# Reading an antibody interface on a LytTR domain

A cysteine flanked by two glycines sits in a loop of this target, the LytTR family transcriptional regulator DNA-binding domain-containing protein from Eubacteriales. The binder is an antibody Fv whose heavy (VH) and light (VL) domains both touch that cysteine. All structures and binding outcomes here are computational estimates, and none has been measured.

Target: MVENNVESVRENDRYLEAIINRKKRTIPIASIEYVESRGRKIVLHLGCGEMTFYSKISEIEEKLVNNGFVRVHQSFMVRMADISKISRTAIKCGKIEVPVSRRYYGELRKILE

Starting design: VH: QVQLVQSGAEVKKPGSSVKVSCKASGYDFTSNSMHWVRQAPGQGLEWMGWIRPRYGVTQYNEKFKGRVTITADKSTSTAYMELSSLRSEDTAVYYCARFADLTIYWGQGTTVTVSS VL: DIQMTQSPSSLSASVGDRVTITCKASQNTYNFVAWYQQKPGKAPKSLISSFGDLQSGVPSRFSGSGSGTDFTLTISSLQPEDFATYFCQQHYGRTITFGQGTKVEIK

Co-folded model of the target and the binder:
């Protein structure tokens, strides 16, 4: 007879997997403030630091699209819940202001309305 | 080859201000956050705040809010920490610290002595 | 803020001893914990980055382990140059916090 008393993992414990220092790491999505692409690298901006690894922002977008993030620029994704202001050229998220490209502005307005 | 070189020791009177510099070399100054941490004599390490030099975004420890200002000059790859309204308990070694590779790399430290 | 409680505050050990230093976090750090060595009059030096990765140039007698809230720095065979103060540090939260330090003294 098998007893199953394991609590379910909450949705806020969802993880992003990345290769960092040649090892697979699991990064809590809740720890990510915003995502930036710099050349061939992704920079995850955390509350008090950064985490950098080789990847494409389009691949990160695929992993984060159902986890409350939205692409706002060819080089930036932000958490939708943190957005406080949007203009044609910039978006304010928490304490940071990131650029918004024209390509993404129209779709952002639709999503956030 | 990565180096963080801080300005020299300072002796200050209570009520004055101090501004410590940290010149970075050997990496792209705008690619990493820069932190400031202090250590009073015989005490542990106390985080003061940080800056993202690329964007000028800062965050401060609430303990120092209102007295600490962290800035960066991208053209000289230099970070600054200014602490105002100095008190004797601000006597400490002040470190700049680069966050990279999931850890902190430390400058050599700047001794600030506050005495009347 | 995530508090890091480090123990012991000091210890005495002989060359060749196995030394264990622990840090307990007030909440899950998701392995965003690093370890530093500080010798008198010197800046801290990074030993172990998050996820327990040994830094370049650090001897293999140093290792970091742990998960959740409990983290351990181990020195498998203490050497004369290892007498120093050791700090843990978390960087998962919105602030960086350090353990209060462990002074390792020669016996």
């Amino acid at each position: 007879m098998v007893e199953n008393n394991v609590e379910s993992v909450r949705e806020n414990d969802r993880y992003l997997e990345a290769i960092i220092n040649r090892k697979k790491r699991t990064i809590p999505i809740a720890s990510i403030e915003y995502v930036e692409s710099r050349g061939r690298k992704i920079v995850l901006h955390l509350g008090c630091g950064e985490m950098t690894f080789y990847s494409k922002i389009s691949e990160i977008e695929e992993k984060l699209v159902n986890n409350g993030f939205v692409r706002v620029h060819q080089s930036f994704m932000v958490r939708m819940a943190d957005i406080s202001k949007i203009s044609r050229t910039a978006i304010k998220c928490g304490k940071i202001e990131v650029p918004v490209s024209r390509r993404y502005y129209g779709e952002l307005r639709k999503i956030l309305e | 080859q990565v180096q963080l070189v801080q300005s020299g020791a300072e002796v200050k009177k209570p009520g004055s201000s101090v501004k410590v510099s940290c010149k970075a070399s050997g990496y792209d100054f705008t690619s990493n956050s820069m932190h400031w941490v202090r250590q009073a004599p015989g005490q542990g390490l106390e985080w003061m705040g940080w800056i993202r030099p690329r964007y000028g975004v800062t965050q401060y420890n609430e303990k120092f809010k209102g007295r600490v200002t962290i800035t960066a000059d991208k053209s000289t790859s230099t970070a600054y920490m200014e602490l105002s309204s100095l008190r004797s308990e601000d006597t400490a070694v002040y470190y700049c610290a680069r966050f990279a590779d999931l850890t902190i790399y430390w400058g050599q430290g700047t001794t600030v002595t506050v005495s009347s | 803020d995530i508090q890091m409680t480090q123990s012991p505050s000091s210890l005495s050990a002989s060359v060749g001893d196995r030394v264990t230093i622990t840090c307990k976090a007030s909440q899950n750090t998701y392995n965003f914990v690093a370890w530093y060595q500080q010798k008198p009059g010197k800046a801290p030096k990074s030993l172990i980055s998050s996820f327990g990765d040994l830094q370049s140039g650090v001897p293999s007698r140093f290792s970091g382990s742990g998960s959740g809230t409990d983290f351990t720095l181990t020195i498998s065979s203490l050497q004369p140059e290892d007498f120093a103060t050791y700090f843990c540090q978390q960087h998962y939260g919105r602030t960086i916090t350090f353990g209060q330090g462990t002074k390792v003294e020669i016996k």

Numbering runs sequentially along each chain, without an antibody numbering scheme. Binder residues are marked VH or VL, and the rest belong to the target. Each mutant is built on and compared with the reference, the best design so far.

## The rim and the Cys48 loop

What does VL Y30S do in CDR-L1? Predicted binding stays about the same, so the reference stands. The tyrosine lies against Tyr15 and Pro28, while serine keeps only Pro28. VL Phe32 now also reaches the proline, which may make up for the missing ring.

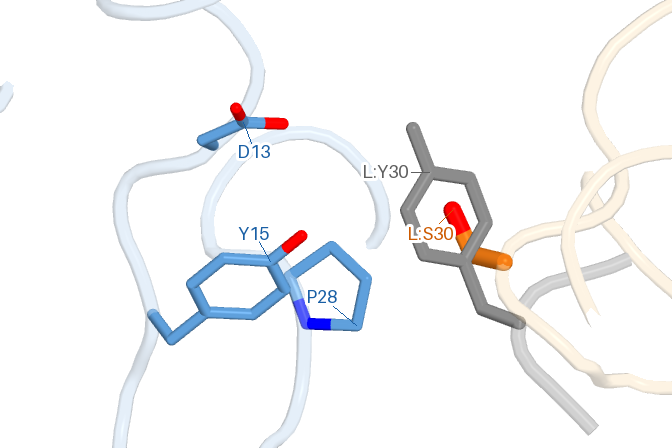
VL Y30S near Asp13, Tyr15 and Pro28, with the old side chain gray, the new one orange and target residues blue. Each close-up shows one of several predicted models, with close polar atoms joined by dashes; the text follows the consensus of the predictions, so the two can differ.

How does VH R54Q fare in CDR-H2? It is predicted to bind worse, though with some doubt, and is set aside. Glutamine replaces a close approach between two positive charges with a hydrogen bond to Arg38. That sounds favorable, but the arginine's packing against Arg38 disappears, as do several contacts elsewhere, perhaps outweighing the gain.

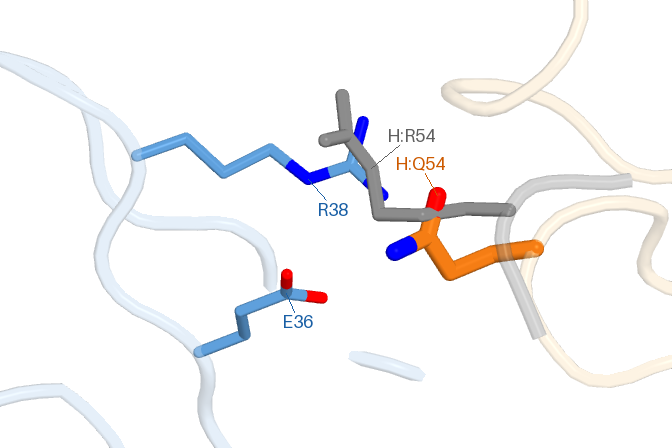
VH R54Q beside Glu36 and Arg38.

And VH F99N, in CDR-H3? The prediction hardly moves, and the reference stays. Phenylalanine covers Gly49 and Glu50, whereas asparagine hydrogen-bonds to the Cys48 backbone. Exposed loop backbone can accept either a covering ring or a polar partner, and here the trade seems even.

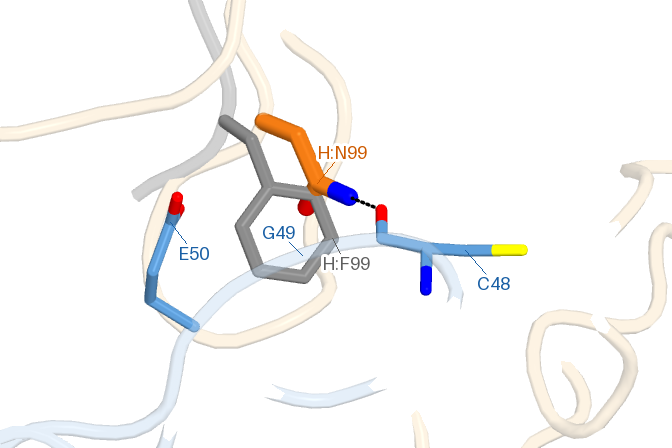
VH F99N with Cys48, Gly49 and Glu50.

What comes of VH S31H in CDR-H1? This mutant is predicted to bind better and becomes the reference. Serine meets Arg38 through a backbone hydrogen bond, while histidine packs against it. A flat ring suits arginine's flat guanidinium group, and a new salt bridge from VH Arg54 to Glu36 may also help.

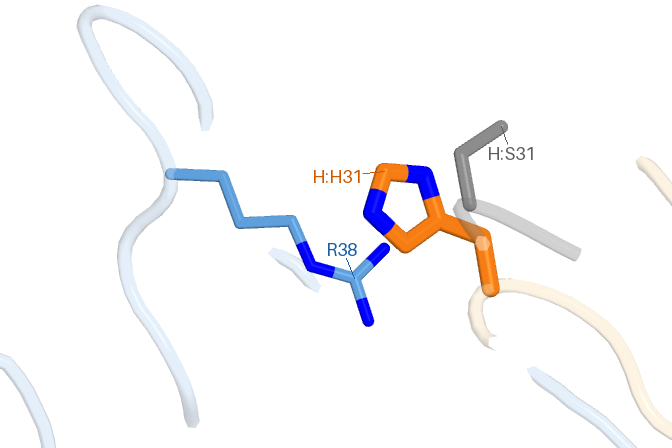
VH S31H next to Arg38.

## The CDR3 loops and their neighbors

What if VH F99S is paired with VL R94K? The pair is predicted to bind worse and is dropped. Serine only grazes the loop where phenylalanine covered Gly49. Lysine preserves the arginine's salt bridge to Glu33 but loses its packing on Gly47. Both mutations loosen contact with the loop, so neither can be singled out.

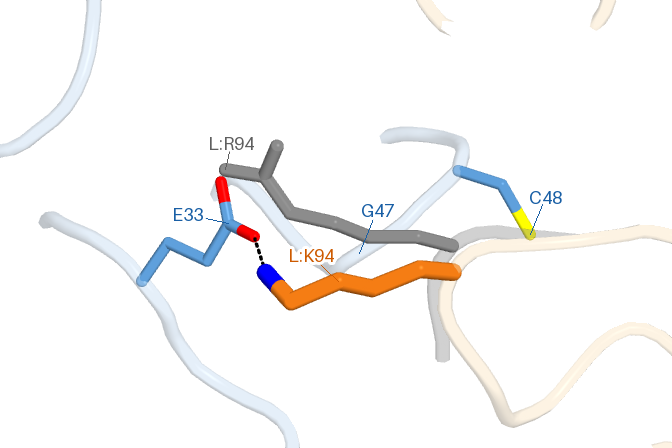
VL R94K with Glu33, Gly47 and Cys48.

How about VH L102Y in CDR-H3? The model predicts worse binding, and leucine stays. Tyrosine retains the contact with Met51 and adds Ile20, yet VH Arg52 loses its hydrogen bond to the Leu46 backbone, and VL Phe51 and VL Arg94 each lose a packing partner. The new side chain may shift the fit more than its extra contact is worth.

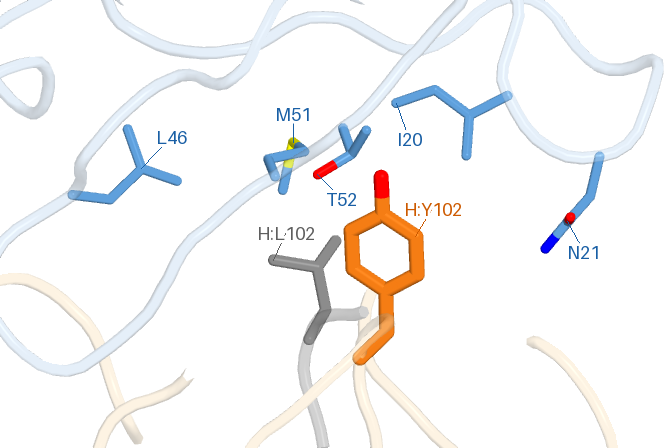
VH L102Y among Ile20, Asn21, Leu46, Met51 and Thr52.

Where do VL N31E and VL I96V lead? Together they are predicted to bind better, and both enter the reference. In CDR-L1, the asparagine has no stable contact and glutamate just brushes Thr26. In CDR-L3, valine touches Cys48 as isoleucine does. The smaller side chain might let the loop settle, since VH Phe99 now reaches Cys48 and VH Asp101 pairs its backbone with that of Glu50. The contributions cannot be separated, however.

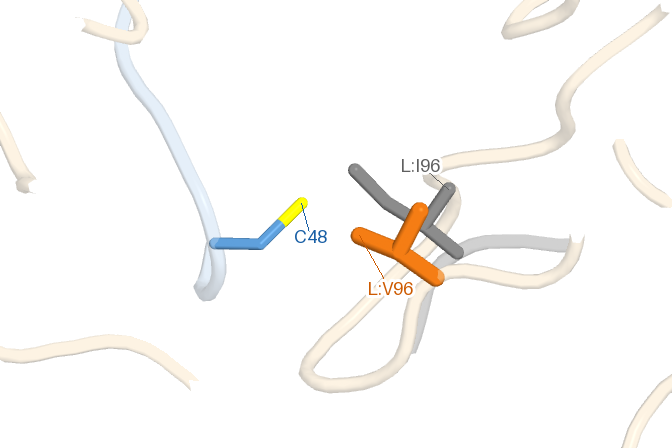
VL I96V beside Cys48.

What happens with VH H35V and VL F32T? The mutant is predicted to bind much worse and is discarded. In the reference, the histidine packs on Cys48 and hydrogen-bonds to its backbone, while the phenylalanine spans Pro28, Ser31 and Leu46. Valine's side chain cannot form that bond, and threonine offers far less surface. No reliable bound arrangement emerges, so the new contacts and each mutation's share are unknown.

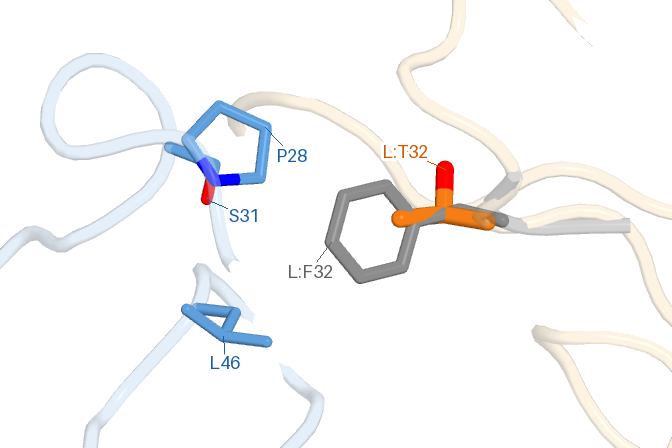
VL F32T with Pro28, Ser31 and Leu46.

What about VL G93D in CDR-L3? Predicted binding is far worse, so glycine remains. The glycine forms a backbone-to-backbone hydrogen bond with Cys48, whereas aspartate only skims Gly47 and Cys48. Having no side chain probably allows the two backbones to approach closely, leaving little room for a charged group.

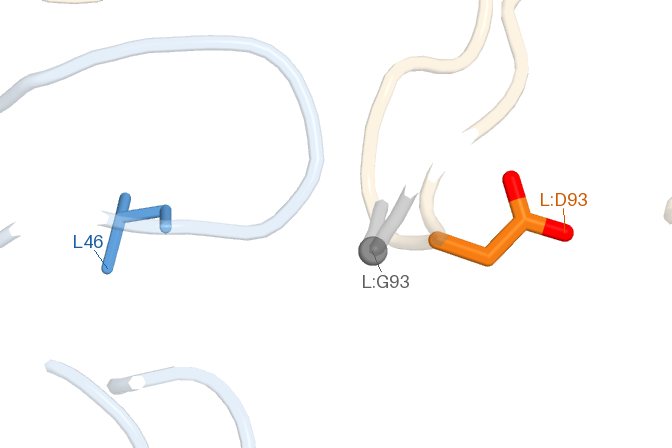
VL G93D near Leu46.

## The strands on either side of the loop

How do VH R52L and VH L102F behave together? They are predicted to bind about as well as the reference, which is kept. Leucine at VH 52 gives up the Glu33 salt bridge and the Gly47 contacts, only brushing Tyr34, His45 and Glu50. Phenylalanine at VH 102 keeps Leu46 and Met51, swaps Glu50 for Gly49 and loses a backbone hydrogen bond. The contacts do not explain why these losses cost so little.

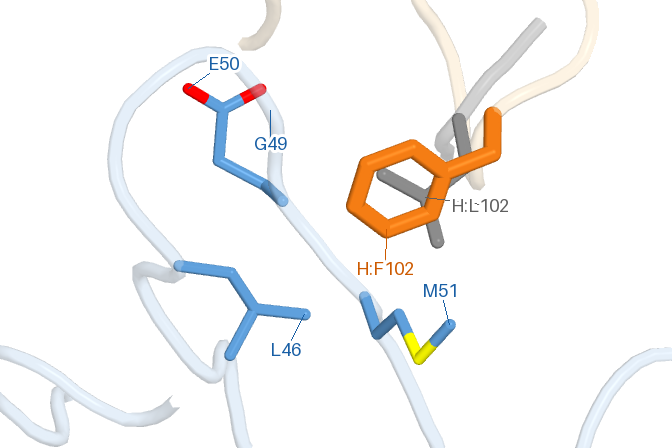
VH L102F with Leu46, Gly49, Glu50 and Met51.

What follows from VH S33T with VH W50Y? No real change in binding is predicted, and neither is adopted. Threonine in CDR-H1 exchanges serine's hydrogen bond to the Cys48 backbone for packing. Tyrosine in CDR-H2 covers Gly47 and Cys48 as tryptophan does, and adds a hydrogen bond to the Gly47 backbone. The bond lost and the bond gained may cancel.

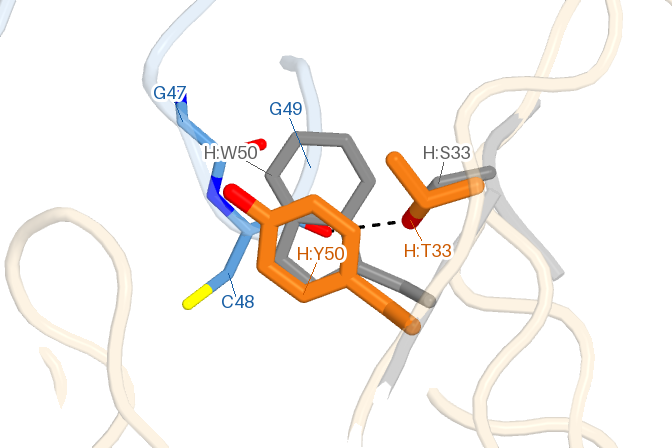
VH S33T and VH W50Y around Gly47, Cys48 and Gly49.

And VH S33H with VH D101N? The combination is predicted to bind better and becomes the reference. Where serine bonds to the Cys48 backbone, histidine bonds to that of Gly47 and packs on Cys48 and Gly49. Asparagine keeps aspartate's backbone links with Glu50 and Thr52, loses a bond to the Thr52 side chain, and removes a negative charge close to Glu50. Fuller coverage and reduced repulsion are both plausible causes.

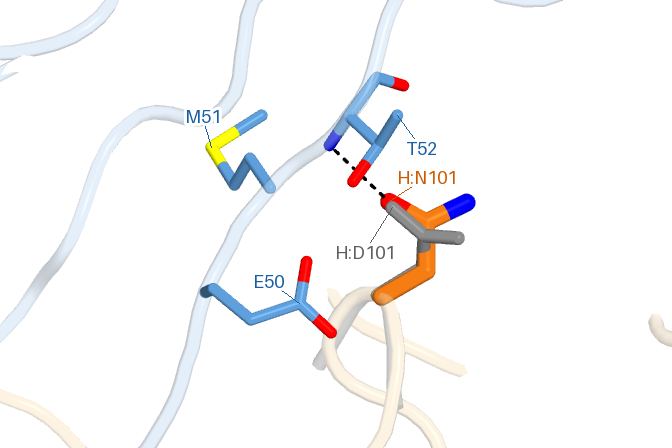
VH D101N beside Glu50, Met51 and Thr52.

## The VL face and the loop's surroundings

What is the effect of VL Y92P in CDR-L3? It is predicted to bind worse and is left behind. Tyrosine rests on the target's helical Ser31, which proline scarcely reaches. Proline also constrains the backbone right beside VL Gly93, a possible further cost.

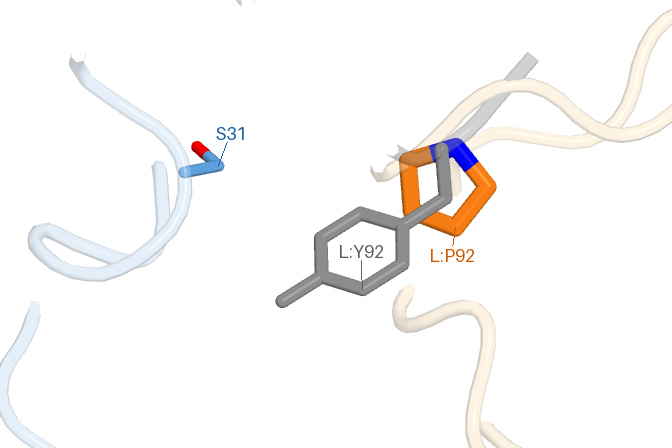
VL Y92P near the target's Ser31.

How do VL Y30V and VL F51N turn out? Much worse binding is predicted, and both are rejected. Valine keeps Tyr15 but loses Pro28, while asparagine in CDR-L2 keeps Arg25 but loses Met51. The bond from VL Gly93 to Cys48 also disappears. Since serine is tolerated at VL 30 in an earlier reference, suspicion leans toward the lost phenylalanine, though this pair cannot prove it.

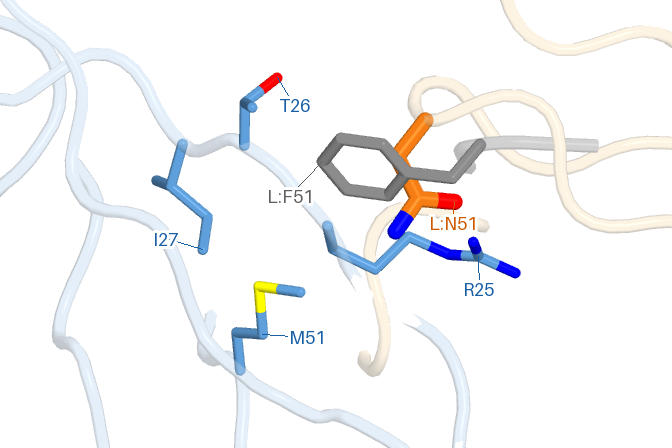
VL F51N with Arg25, Thr26, Ile27 and Met51.

What does VL H91M bring to CDR-L3? Predicted binding is essentially unchanged, so histidine stays. Flexible, nonpolar methionine packs on Cys48, which histidine only grazes. Meanwhile VH Arg52 trades its bonds to Tyr34 and His45 for one to the Leu46 backbone, possibly offsetting the gain.

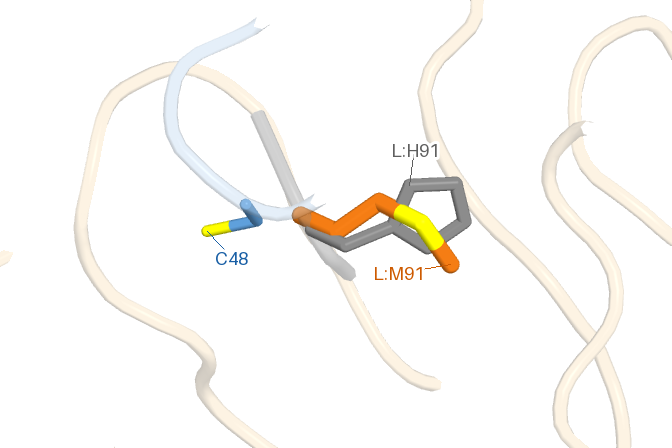
VL H91M beside Cys48.

What of VL F51W with VL V96L? This mutant is predicted to bind about equally well, and the reference holds. Tryptophan adds Ile20 and Ile27 to phenylalanine's contacts with Arg25 and Met51, and leucine touches Cys48 as valine does. However, VH His33 and VH Asn101 lose hydrogen bonds to the target's backbone, so extra packing may come at the expense of polar fit.

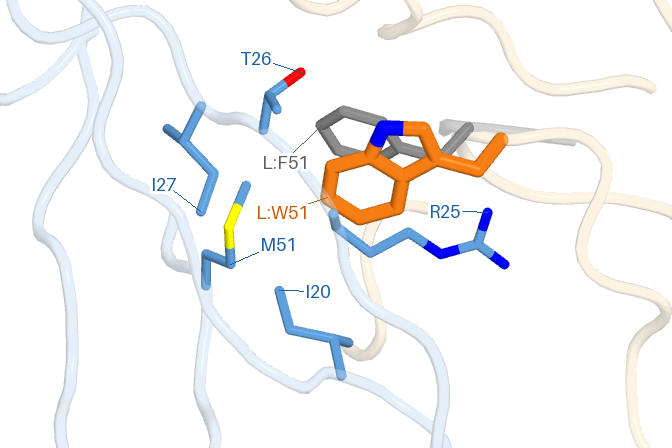
VL F51W among Ile20, Arg25, Thr26, Ile27 and Met51.

What happens with VH R52K in CDR-H2? The binding prediction is about level, and arginine is retained. Lysine keeps the hydrogen bonds to Tyr34 and His45 but forms its salt bridge with Glu50 in place of Glu33. With leucine also tolerated in a double mutant, this position seems not to depend on one particular charge pair.

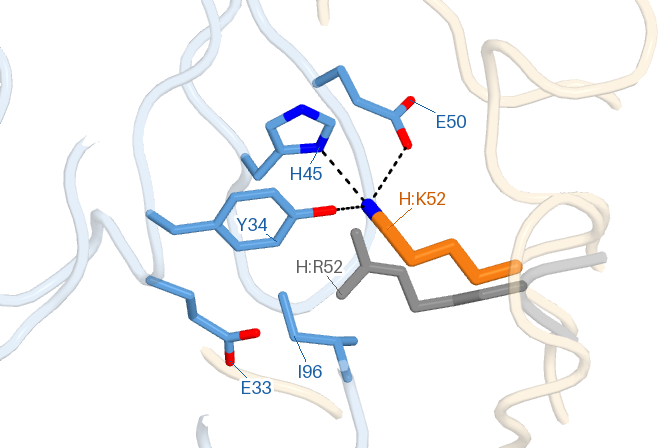
VH R52K with Glu33, Tyr34, His45, Glu50 and Ile96 of the target.

## The whole interface

The best design carries VH S31H, S33H and D101N with VL N31E and I96V, and is predicted to bind far better than the start.

Final design: VH: QVQLVQSGAEVKKPGSSVKVSCKASGYDFTHNHMHWVRQAPGQGLEWMGWIRPRYGVTQYNEKFKGRVTITADKSTSTAYMELSSLRSEDTAVYYCARFANLTIYWGQGTTVTVSS VL: DIQMTQSPSSLSASVGDRVTITCKASQNTYEFVAWYQQKPGKAPKSLISSFGDLQSGVPSRFSGSGSGTDFTLTISSLQPEDFATYFCQQHYGRTVTFGQGTKVEIK

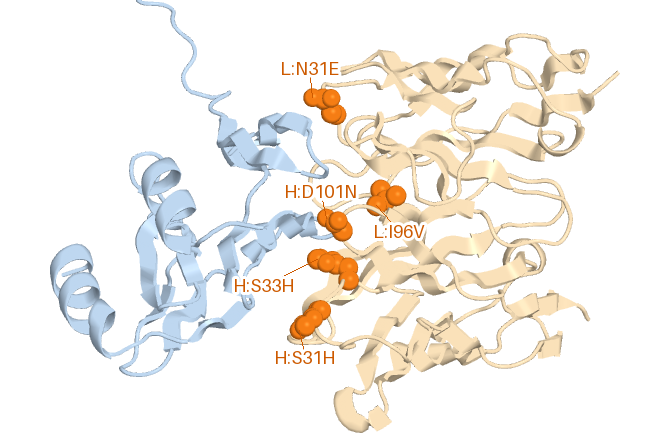
The final complex, with the target pale blue, the binder pale orange and side chains that differ from the start as orange spheres.

The predictions favor a binder that closely surrounds the loop from Gly47 to Gly49. VH His33, VH His35 and VL Gly93 hydrogen-bond to its backbone, while VH Trp50, VH Phe99 and VL Val96 pack around Cys48. The case for glycine at VL 93 is the clearest, because a single mutation isolates it.

Farther out, they favor histidine at VH 31 against Arg38 and tyrosine at VL 92 against the target's Ser31. Paired mutations also suggest neutral asparagine at VH 101 near Glu50, and aromatic rings at VL 32 and VL 51 over the patch formed by Pro28, Leu46 and Met51. VH 52 and VL 91 appear more forgiving.

The changes to avoid are aspartate at VL 93, proline at VL 92, tyrosine at VH 102, probably glutamine at VH 54, and shrinking two interface rings at once. Added contact alone is a poor guide, as the predictions seem to reward it only when the fit around the Cys48 loop survives.